User: The target is flagellar protein FliT from unclassified Candidatus Arthromitus, possibly a single domain of it.

Target sequence: MEELVYNQLKIFKDLTMRIIDAVNFEDTELVLDLMDERQIILNELDGCDKDVLIKCANDLDIIKMDLLLESLMKNKISDIYNEIKNISRERKTVQAYNNNNSSNYSAFVYEV

Starting minibinder sequence: MSEEEAAAAAAALSSEEFKKLLEELVEKLKEEGVDDEDIEVFAAIVELASPLVSGTANLLKTGQVPDEYTSNEEFKAIVRAFLQ

Co-folded model of the target and the binder:
Amino acid sequence: MEELVYNQLKIFKDLTMRIIDAVNFEDTELVLDLMDERQIILNELDGCDKDVLIKCANDLDIIKMDLLLESLMKNKISDIYNEIKNISRERKTVQAYNNNNSSNYSAFVYEV
Amino acid sequence: MSEEEAAAAAAALSSEEFKKLLEELVEKLKEEGVDDEDIEVFAAIVELASPLVSGTANLLKTGQVPDEYTSNEEFKAIVRAFLQ
Repeated sequence: MEELVYNQLKIFKDLTMRIIDAVNFEDTELVLDLMDERQIILNELDGCDKDVLIKCANDLDIIKMDLLLESLMKNKISDIYNEIKNISRERKTVQAYNNNNSSNYSAFVYEV
Repeated sequence: MSEEEAAAAAAALSSEEFKKLLEELVEKLKEEGVDDEDIEVFAAIVELASPLVSGTANLLKTGQVPDEYTSNEEFKAIVRAFLQ
């Protein structure tokens, strides 16, 4: 039982390390796939003895690893915040340009 | 530092801190005039990040794992579309 929990949490830790790398490489699909794999491990551990879980998590330094991921995600949230502002600003610029042109009456000259 | 204290600190940091961060940034995006659709995408991304960290702390404290982010395929699809 304890060995099973330890092995599953070891896989969880490895998945967390791979998520951190995938975030740094900006591989969004890999991040989401790894999150799904990590959730499967958590679901398999649901209802396990809490004392065993805590012991194994401490032996593997899992809390420290999760804090590193949290810090990385906060940085990415800040980056995404700025990107959303840029996309919104660019969209409004395009919309303003298109609105000015929507009633546009074209005058053109044929040259022979 | 005790094992339980470390787990409690991680849970408090991830859950409440992400909620406060989301609220602050959403208000700033509204003040900047960002459309509600873009704010919804941003909120989905922040909500997805919260279960990454809080899932472990909740498991260690309660022996239960929240299912909310596994059932949020709709939000995951929004995040996937935006981050591409």

Model: All structures and binding changes here come from computational prediction, not laboratory measurement.

User: The first step makes p.Val34His, p.Leu60Trp, p.Lys76Tyr and p.Leu83Thr in the binder. On the target, Val34 touches Ser88, Leu60 meets Leu53, Ile54, Ala57 and Ile63, Lys76 pairs with Asp36, and Leu83 touches Thr28. Is the prediction better, worse or a tie?

Model: Worse, and the model finds no reliable binding arrangement. Tryptophan may crowd Leu60's hydrophobic site, and tyrosine cannot replace a salt bridge, but neither effect is isolated. The starting design remains the parent sequence.

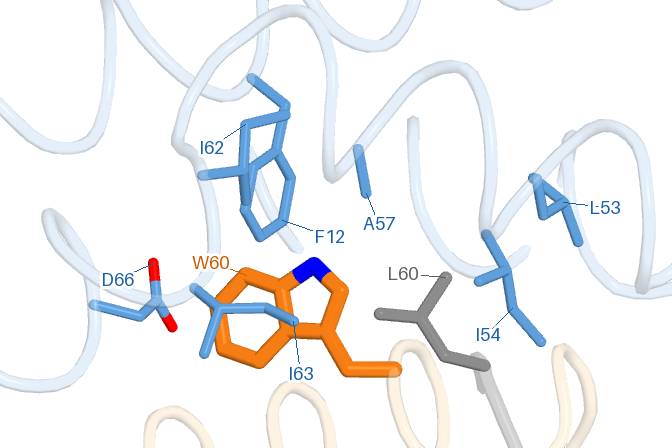
Binder p.Leu60Trp near target Leu53, Ile54, Ala57 and Ile63, with the old side chain gray, the new one orange and target residues blue. The close-ups each come from a single predicted structure, whose polar contacts are dashed; the text goes by what most predictions agree on, which may be fewer bonds.

User: Next come p.Leu13Lys, p.Ser14Asp, p.Leu48Phe and p.Leu52Ser. Leu52 nestles against target Ile19, Met35, Leu69 and Met73, while the others only graze the target. Would predicted binding suffer?

Model: Yes, it would, and no dependable complex emerges. Small, polar serine probably leaves Leu52's hydrophobic patch unfilled, though the other substitutions may contribute.

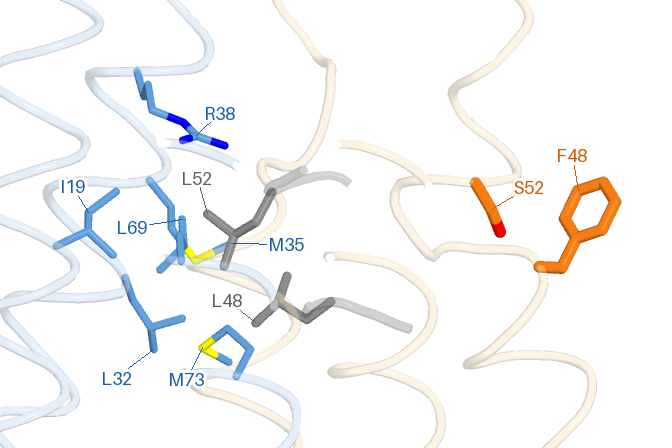
Binder p.Leu52Ser and p.Leu48Phe, overlaid on the earlier design's pose, near target Ile19, Leu32, Met35 and Met73.

User: Consider p.Ala7Gly, p.Leu25His and p.Lys28Leu. Ala7 brushes target Ile63, and the other two lean on target Tyr81. Does the variant retain, exceed or fall short of the parent sequence's predicted binding?

Model: It roughly retains it, so the parent sequence stays. Gly7 has no consistent contact, but His25 and Leu28 both reach Tyr81, suggesting that this ring accepts varied neighbors.

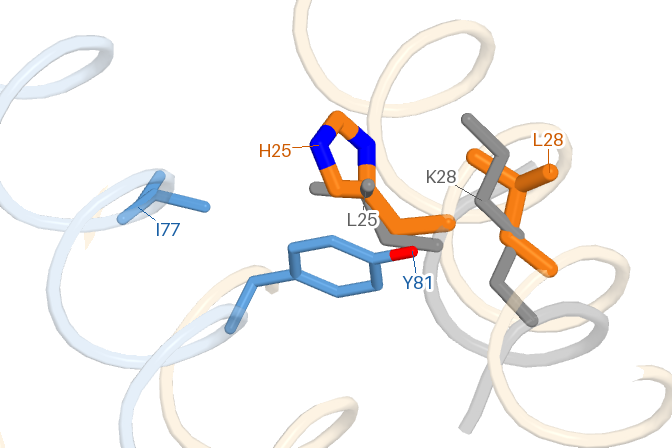
Binder p.Leu25His and p.Lys28Leu beside target Ile77 and Tyr81.

User: Take p.Ala11His, p.Phe42Ala and p.Thr56Leu. Ala11 has no regular partner, Phe42 covers target Ile77, Ile80, Tyr81 and Ile84, and Thr56 touches target Phe12 and hydrogen-bonds to Asp66. Beneficial, detrimental or neutral?

Model: Strongly beneficial in the prediction, and this becomes the parent sequence. His11 lies against target Ile63 and Leu67 and hydrogen-bonds to Asp66. Leu56 meets target Phe12, Ile62 and Asp66, while Ala42 merely skims Ile84. Plausibly, leucine adds hydrophobic packing while histidine satisfies the aspartate, outweighing the lost phenylalanine contacts.

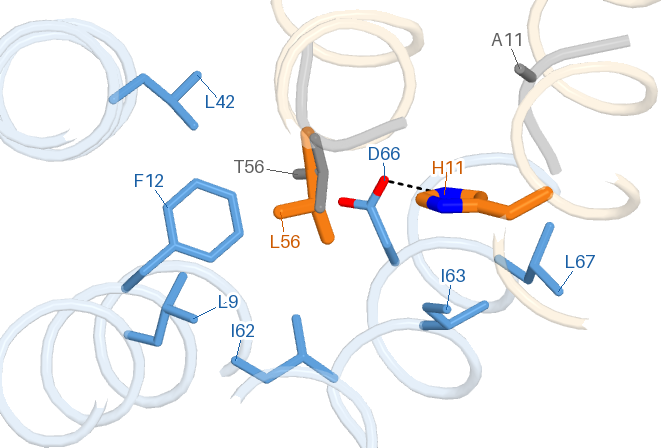
Binder p.Thr56Leu and p.Ala11His among target Phe12, Ile62, Ile63, Asp66 and Leu67.

User: Leu21 now grazes target Lys74, and Asp38 forms a salt bridge with target Arg91. Hypothetically, would p.Leu21Trp with p.Asp38Tyr make binding worse or better?

Model: Far better, as modelled, and both carry forward. Trp21 rests on target Lys74 and Ile77. Tyr38 lies on target Ile84 and Ile87 and hydrogen-bonds to Arg91. Both rings probably bury more nonpolar surface, though their shares of the gain are unknown.

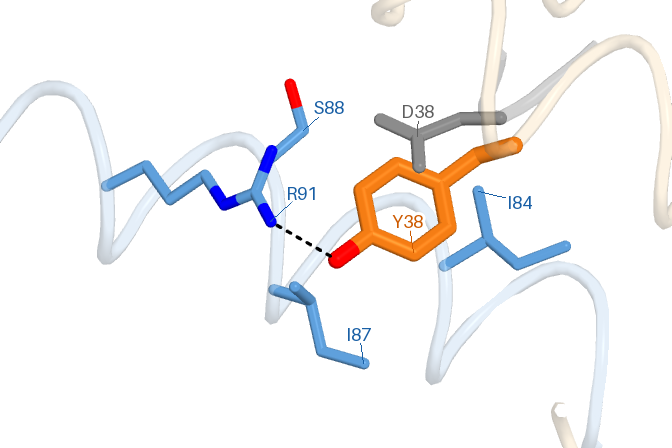
Binder p.Asp38Tyr beside target Ile84, Ile87, Ser88 and Arg91.

User: Now p.Glu4Ile, p.Phe18Asp and p.Phe82Ile. On the target, Glu4 touches Asn58, Phe18 lies across Glu70, Met73 and Lys74, and Phe82 meets Ile84 and Ile87. Is predicted binding better, or not?

Model: Not better. It is far worse, with no trustworthy placement of the binder. One suspect is Asp18, which would replace a packing ring with a negative charge near target Glu70.

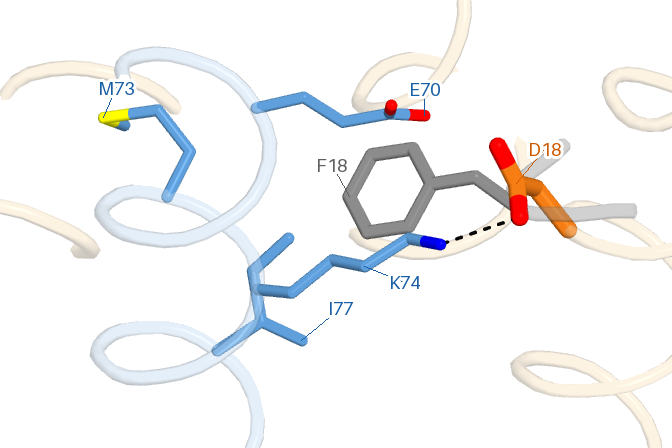
Binder p.Phe18Asp near target Glu70, Met73, Lys74 and Ile77.

User: How would you tag p.Glu5Lys, p.Pro51His and p.Asp67Gln: better, worse or tie? Glu5 sits near the like-charged target Asp51, and the other two have no lasting target contact.

Model: Better, by prediction, and all three join the parent sequence. Lys5 forms a salt bridge with Asp51, turning repulsion into attraction, which is the most visible explanation. His51 and Gln67 have no steady partners, although removing a proline from the second helix could help indirectly.

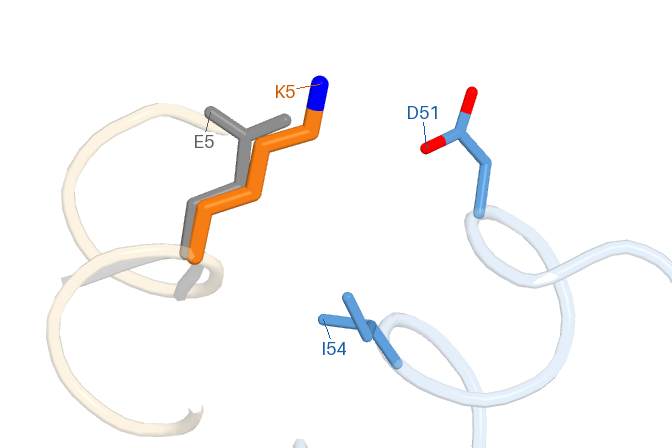
Binder p.Glu5Lys near target Asp51 and Ile54.

User: Suppose p.Val65Ala, p.Glu68Pro and p.Phe82Tyr are made. Val65, in a loop, touches target Leu42 and Asp46, with a backbone hydrogen bond to the latter. Glu68 and Phe82 currently lack steady partners. Would binding suffer?

Model: Yes, it is predicted to. Ala65 keeps valine's contacts, Pro68 reaches target Gln39, and Tyr82 meets target Ile80 and Ile84. These contacts do not explain the decline.

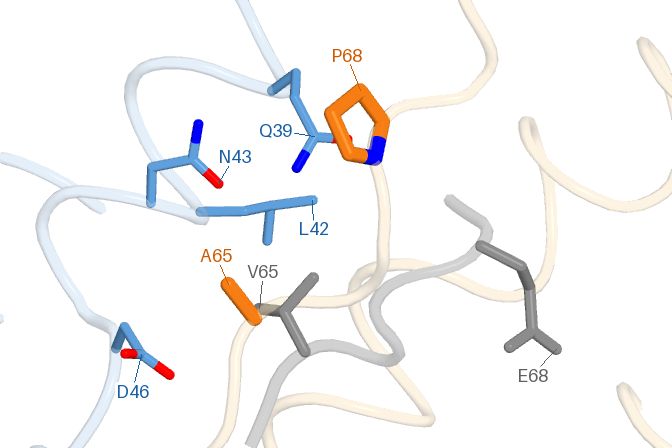
Binder p.Val65Ala and p.Glu68Pro near target Gln39, Leu42 and Asp46.

User: Next are p.Tyr38Asp, p.Leu56Thr and p.Thr70Ser. On the target, Tyr38 spans Ile84, Ile87, Ser88 and Arg91, Leu56 meets Phe12, Ile62 and Asp66, and Thr70 brushes Asn43. Is the parent sequence's binding retained, exceeded or missed?

Model: The variant falls short in the prediction. Asp38 regains the Arg91 salt bridge but gives up the ring's packing. Thr56 keeps leucine's neighbors and hydrogen-bonds to Asp66, while Ser70 loses contact. Reduced hydrophobic burial at 38, 56 or both may be responsible.

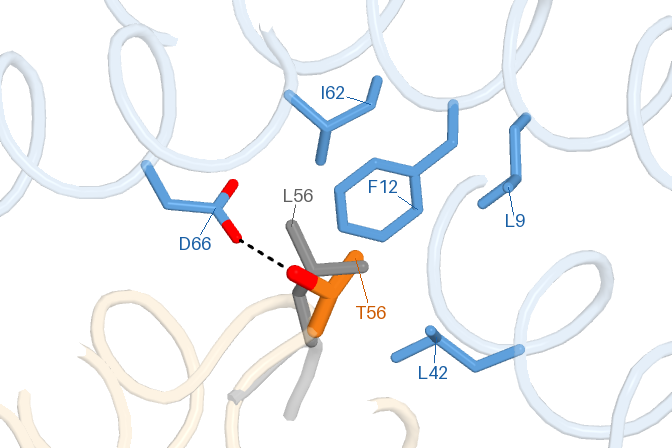
Binder p.Leu56Thr near target Phe12, Ile62 and Asp66.

User: Choose beneficial, detrimental or neutral for p.Tyr38Val, p.Tyr69Phe, p.Lys76Ala and p.Arg80Lys. Tyr38 sits as before, and Tyr69 grazes target Gln39. Lys76 pairs with target Asp36, Arg80 pairs with Glu29 and Asp33, and both touch Leu32.

Model: Detrimental, as computed. Val38 reaches only target Ile84, Ala76 loses its salt bridge, and Lys80 keeps Asp33 but not Glu29. Phe69 gains a backbone hydrogen bond to Gln39. Poorer pairing with the target's acidic patch and the loss of Arg91 are both plausible costs.

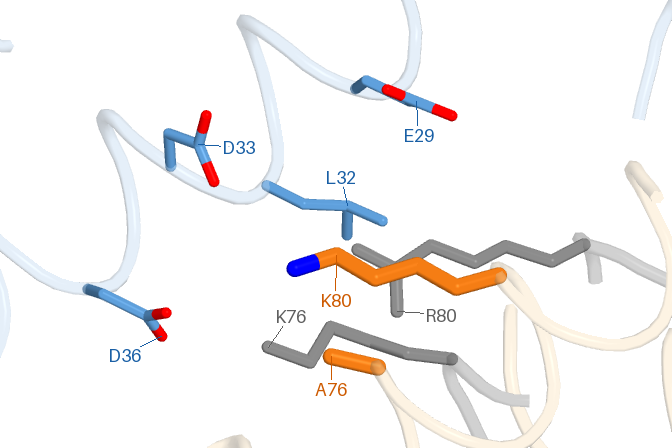
Binder p.Arg80Lys and p.Lys76Ala facing target Glu29, Leu32, Asp33 and Asp36.

User: Would p.Ala7Ile, p.Leu25Lys and p.Leu29Phe make this a worse binder or a better one? Ala7 skims target Ile63, Leu25 touches target Tyr81, and Leu29 meets target Tyr81, Ile84 and Lys85.

Model: Worse, the model predicts. Ile7 settles against Ile63, Lys25 touches target Ser78 and Tyr81, and Phe29 keeps leucine's partners. Binder Lys28 loses Tyr81, perhaps through crowding, but the contacts offer no clear cause.

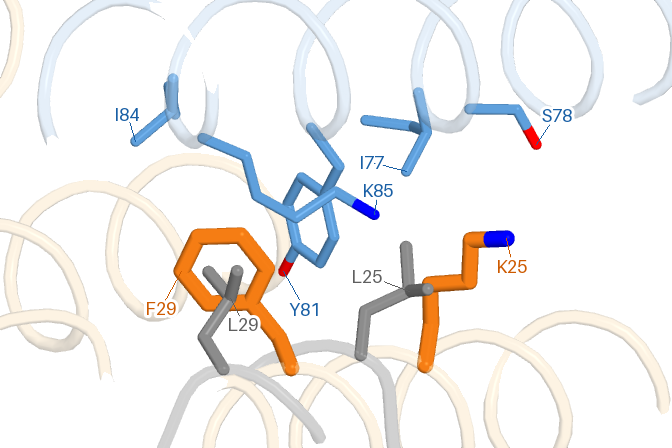
Binder p.Leu29Phe and p.Leu25Lys around target Ser78, Tyr81, Ile84 and Lys85.

User: Lys5 pairs with target Asp51, and Leu13 has no stable contact. Is predicted binding better after p.Lys5Gln and p.Leu13Glu, or not?

Model: Not better, but about unchanged, so the parent sequence stays. Gln5 only brushes target Asp51 and Ile54, and Glu13 finds no partner. The salt bridge seems dispensable, so removing the original repulsion may matter more than creating an attraction.

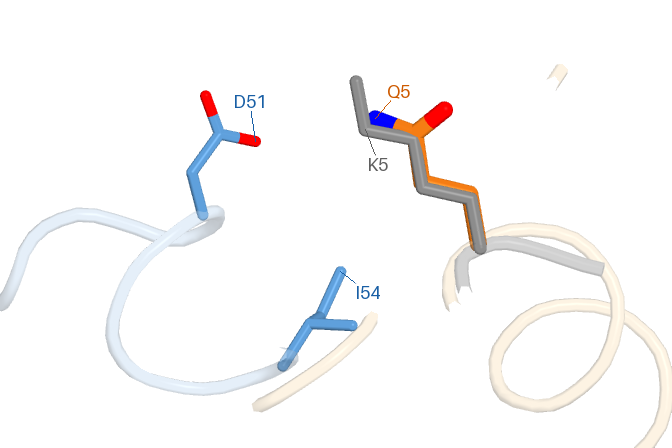
Binder p.Lys5Gln near target Asp51 and Ile54.

User: Tag p.Glu4His, p.Glu32Trp and p.Val65Ile as better, worse or tie. On the target, Glu4 touches Asn58, Glu32 forms a salt bridge with Lys85, and Val65 meets Leu42 and Asp46.

Model: Worse, in the prediction. His4 adds a hydrogen bond to Asn58, and Ile65 preserves valine's contacts. Trp32 lies against Lys85 and makes a backbone hydrogen bond to target Lys92, but it forfeits the salt bridge, which may be the cost.

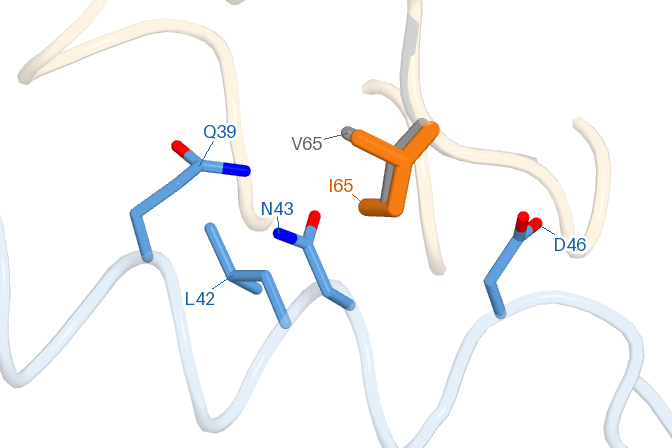
Binder p.Val65Ile near target Leu42, Asn43 and Asp46.

User: If p.Glu4Trp, p.Val34Ser and p.Val65Asn were made, would binding suffer? Glu4 and Val65 have those same partners, and Val34 rests on target Ser88.

Model: Yes, predicted binding drops. Trp4 touches target Lys55 and hydrogen-bonds to Asn58, Asn65 adds a hydrogen bond to target Asn43, and Ser34 hardly reaches Ser88. Elsewhere, binder Leu52 loses Ile19 and binder Arg80 loses Asp33. The new hydrogen bonds apparently do not offset looser contact elsewhere.

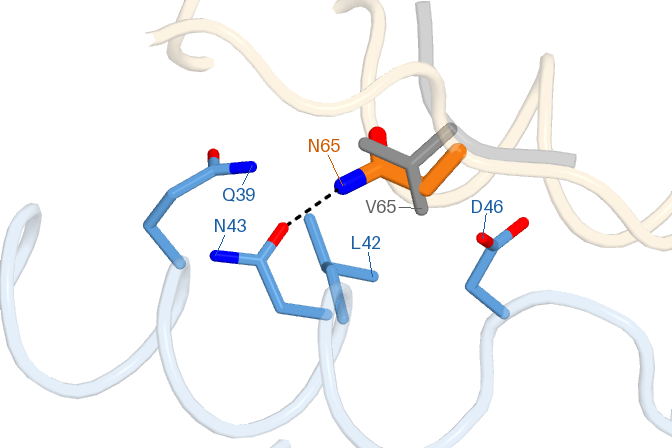
Binder p.Val65Asn near target Leu42, Asn43 and Asp46.

User: Consider p.Tyr38Asp, p.Ala42Phe, p.Ile45Phe and p.Gln64Lys. Tyr38 still spans target Ile84 to Arg91. The rest make glancing target contacts: Ala42 with Ile84, Ile45 with Ile77 and Ile80, and Gln64 with Asp46 and Gly47. Does this retain, exceed or fall short of the parent sequence's binding?

Model: It exceeds it in the prediction and becomes the parent sequence. Phe42 again covers target Ile77, Ile80, Tyr81 and Ile84, Phe45 rests on Ile80, and Asp38 pairs with Arg91. Lys64 remains peripheral. Aspartate at 38 accompanied a decline when 42 was alanine, so a ring at either position may serve to cover this hydrophobic stretch.

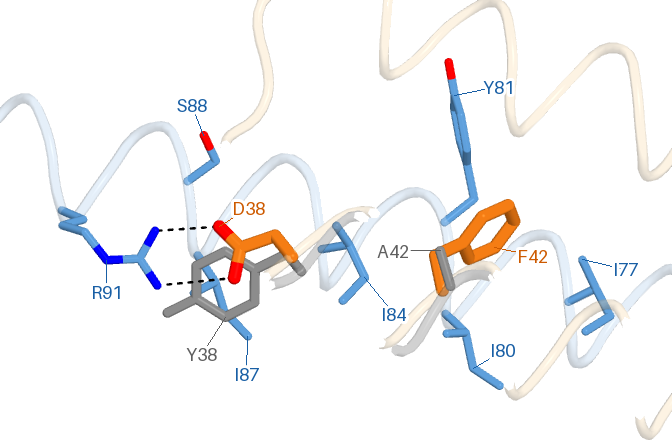
Binder p.Tyr38Asp and p.Ala42Phe along target Ile77, Ile80, Tyr81, Ile84 and Arg91.

User: Which label fits p.Ser14Thr, p.Thr70Asp and p.Phe82Ile: beneficial, detrimental or neutral? Ser14 hydrogen-bonds to target Glu70, Thr70 grazes target Gln39 and Asn43, and Phe82 meets target Ile84 and Ile87.

Model: Detrimental, by prediction. Thr14 touches target Leu67 but loses the hydrogen bond, and neither Asp70 nor Ile82 holds a contact. Isoleucine may be too short to replace the ring, though it is never tested alone.

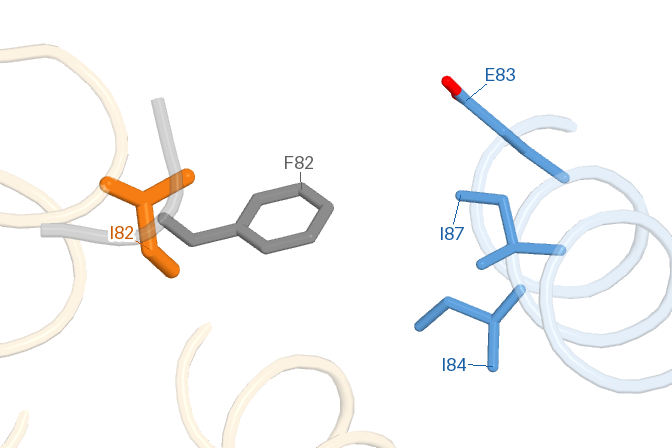
Binder p.Phe82Ile near target Glu83, Ile84 and Ile87.

User: Which design is best overall?

Model: The one from step fifteen, predicted to bind far better than the start, with a confidently modelled interface. It carries p.Glu5Lys, p.Ala11His, p.Leu21Trp, p.Ile45Phe, p.Pro51His, p.Thr56Leu, p.Gln64Lys and p.Asp67Gln.

Final sequence: MSEEKAAAAAHALSSEEFKKWLEELVEKLKEEGVDDEDIEVFAAFVELASHLVSGLANLLKTGKVPQEYTSNEEFKAIVRAFLQ

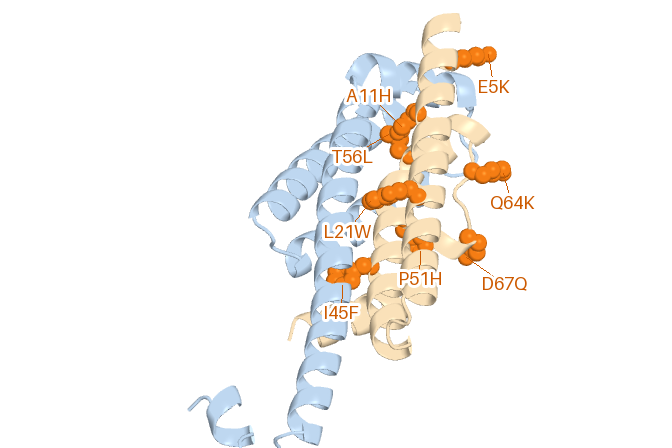
The final complex, with the target pale blue, the binder pale orange and side chains differing from the start as orange spheres.

User: What does this target want from a binder?

Model: The predictions favor broad hydrophobic coverage edged with matching polar groups, though substitutions come in sets, so individual credit is inferred. Binder Leu52, Leu56 and Leu60 cover the nonpolar surface around target Met35, Phe12 and Ile54, respectively. Aromatic side chains at binder 18, 21, 42, 45 and 82 suit the target helix from Met73 to Ile87, and His11 offers both packing and a hydrogen bond at target Asp66.

Around the edges, the favored design pairs binder Lys76 and Arg80 with the target's acidic patch, Glu32 with target Lys85, and Asp35 and Asp38 with target Arg91. Tyrosine also suits position 38 when 42 is small.

The predictions argue against an acid at binder 5, small polar replacements for Phe18 or Leu52, and tryptophan at 60. Every variant replacing Val65 or Phe82 also fares worse, so both are worth keeping.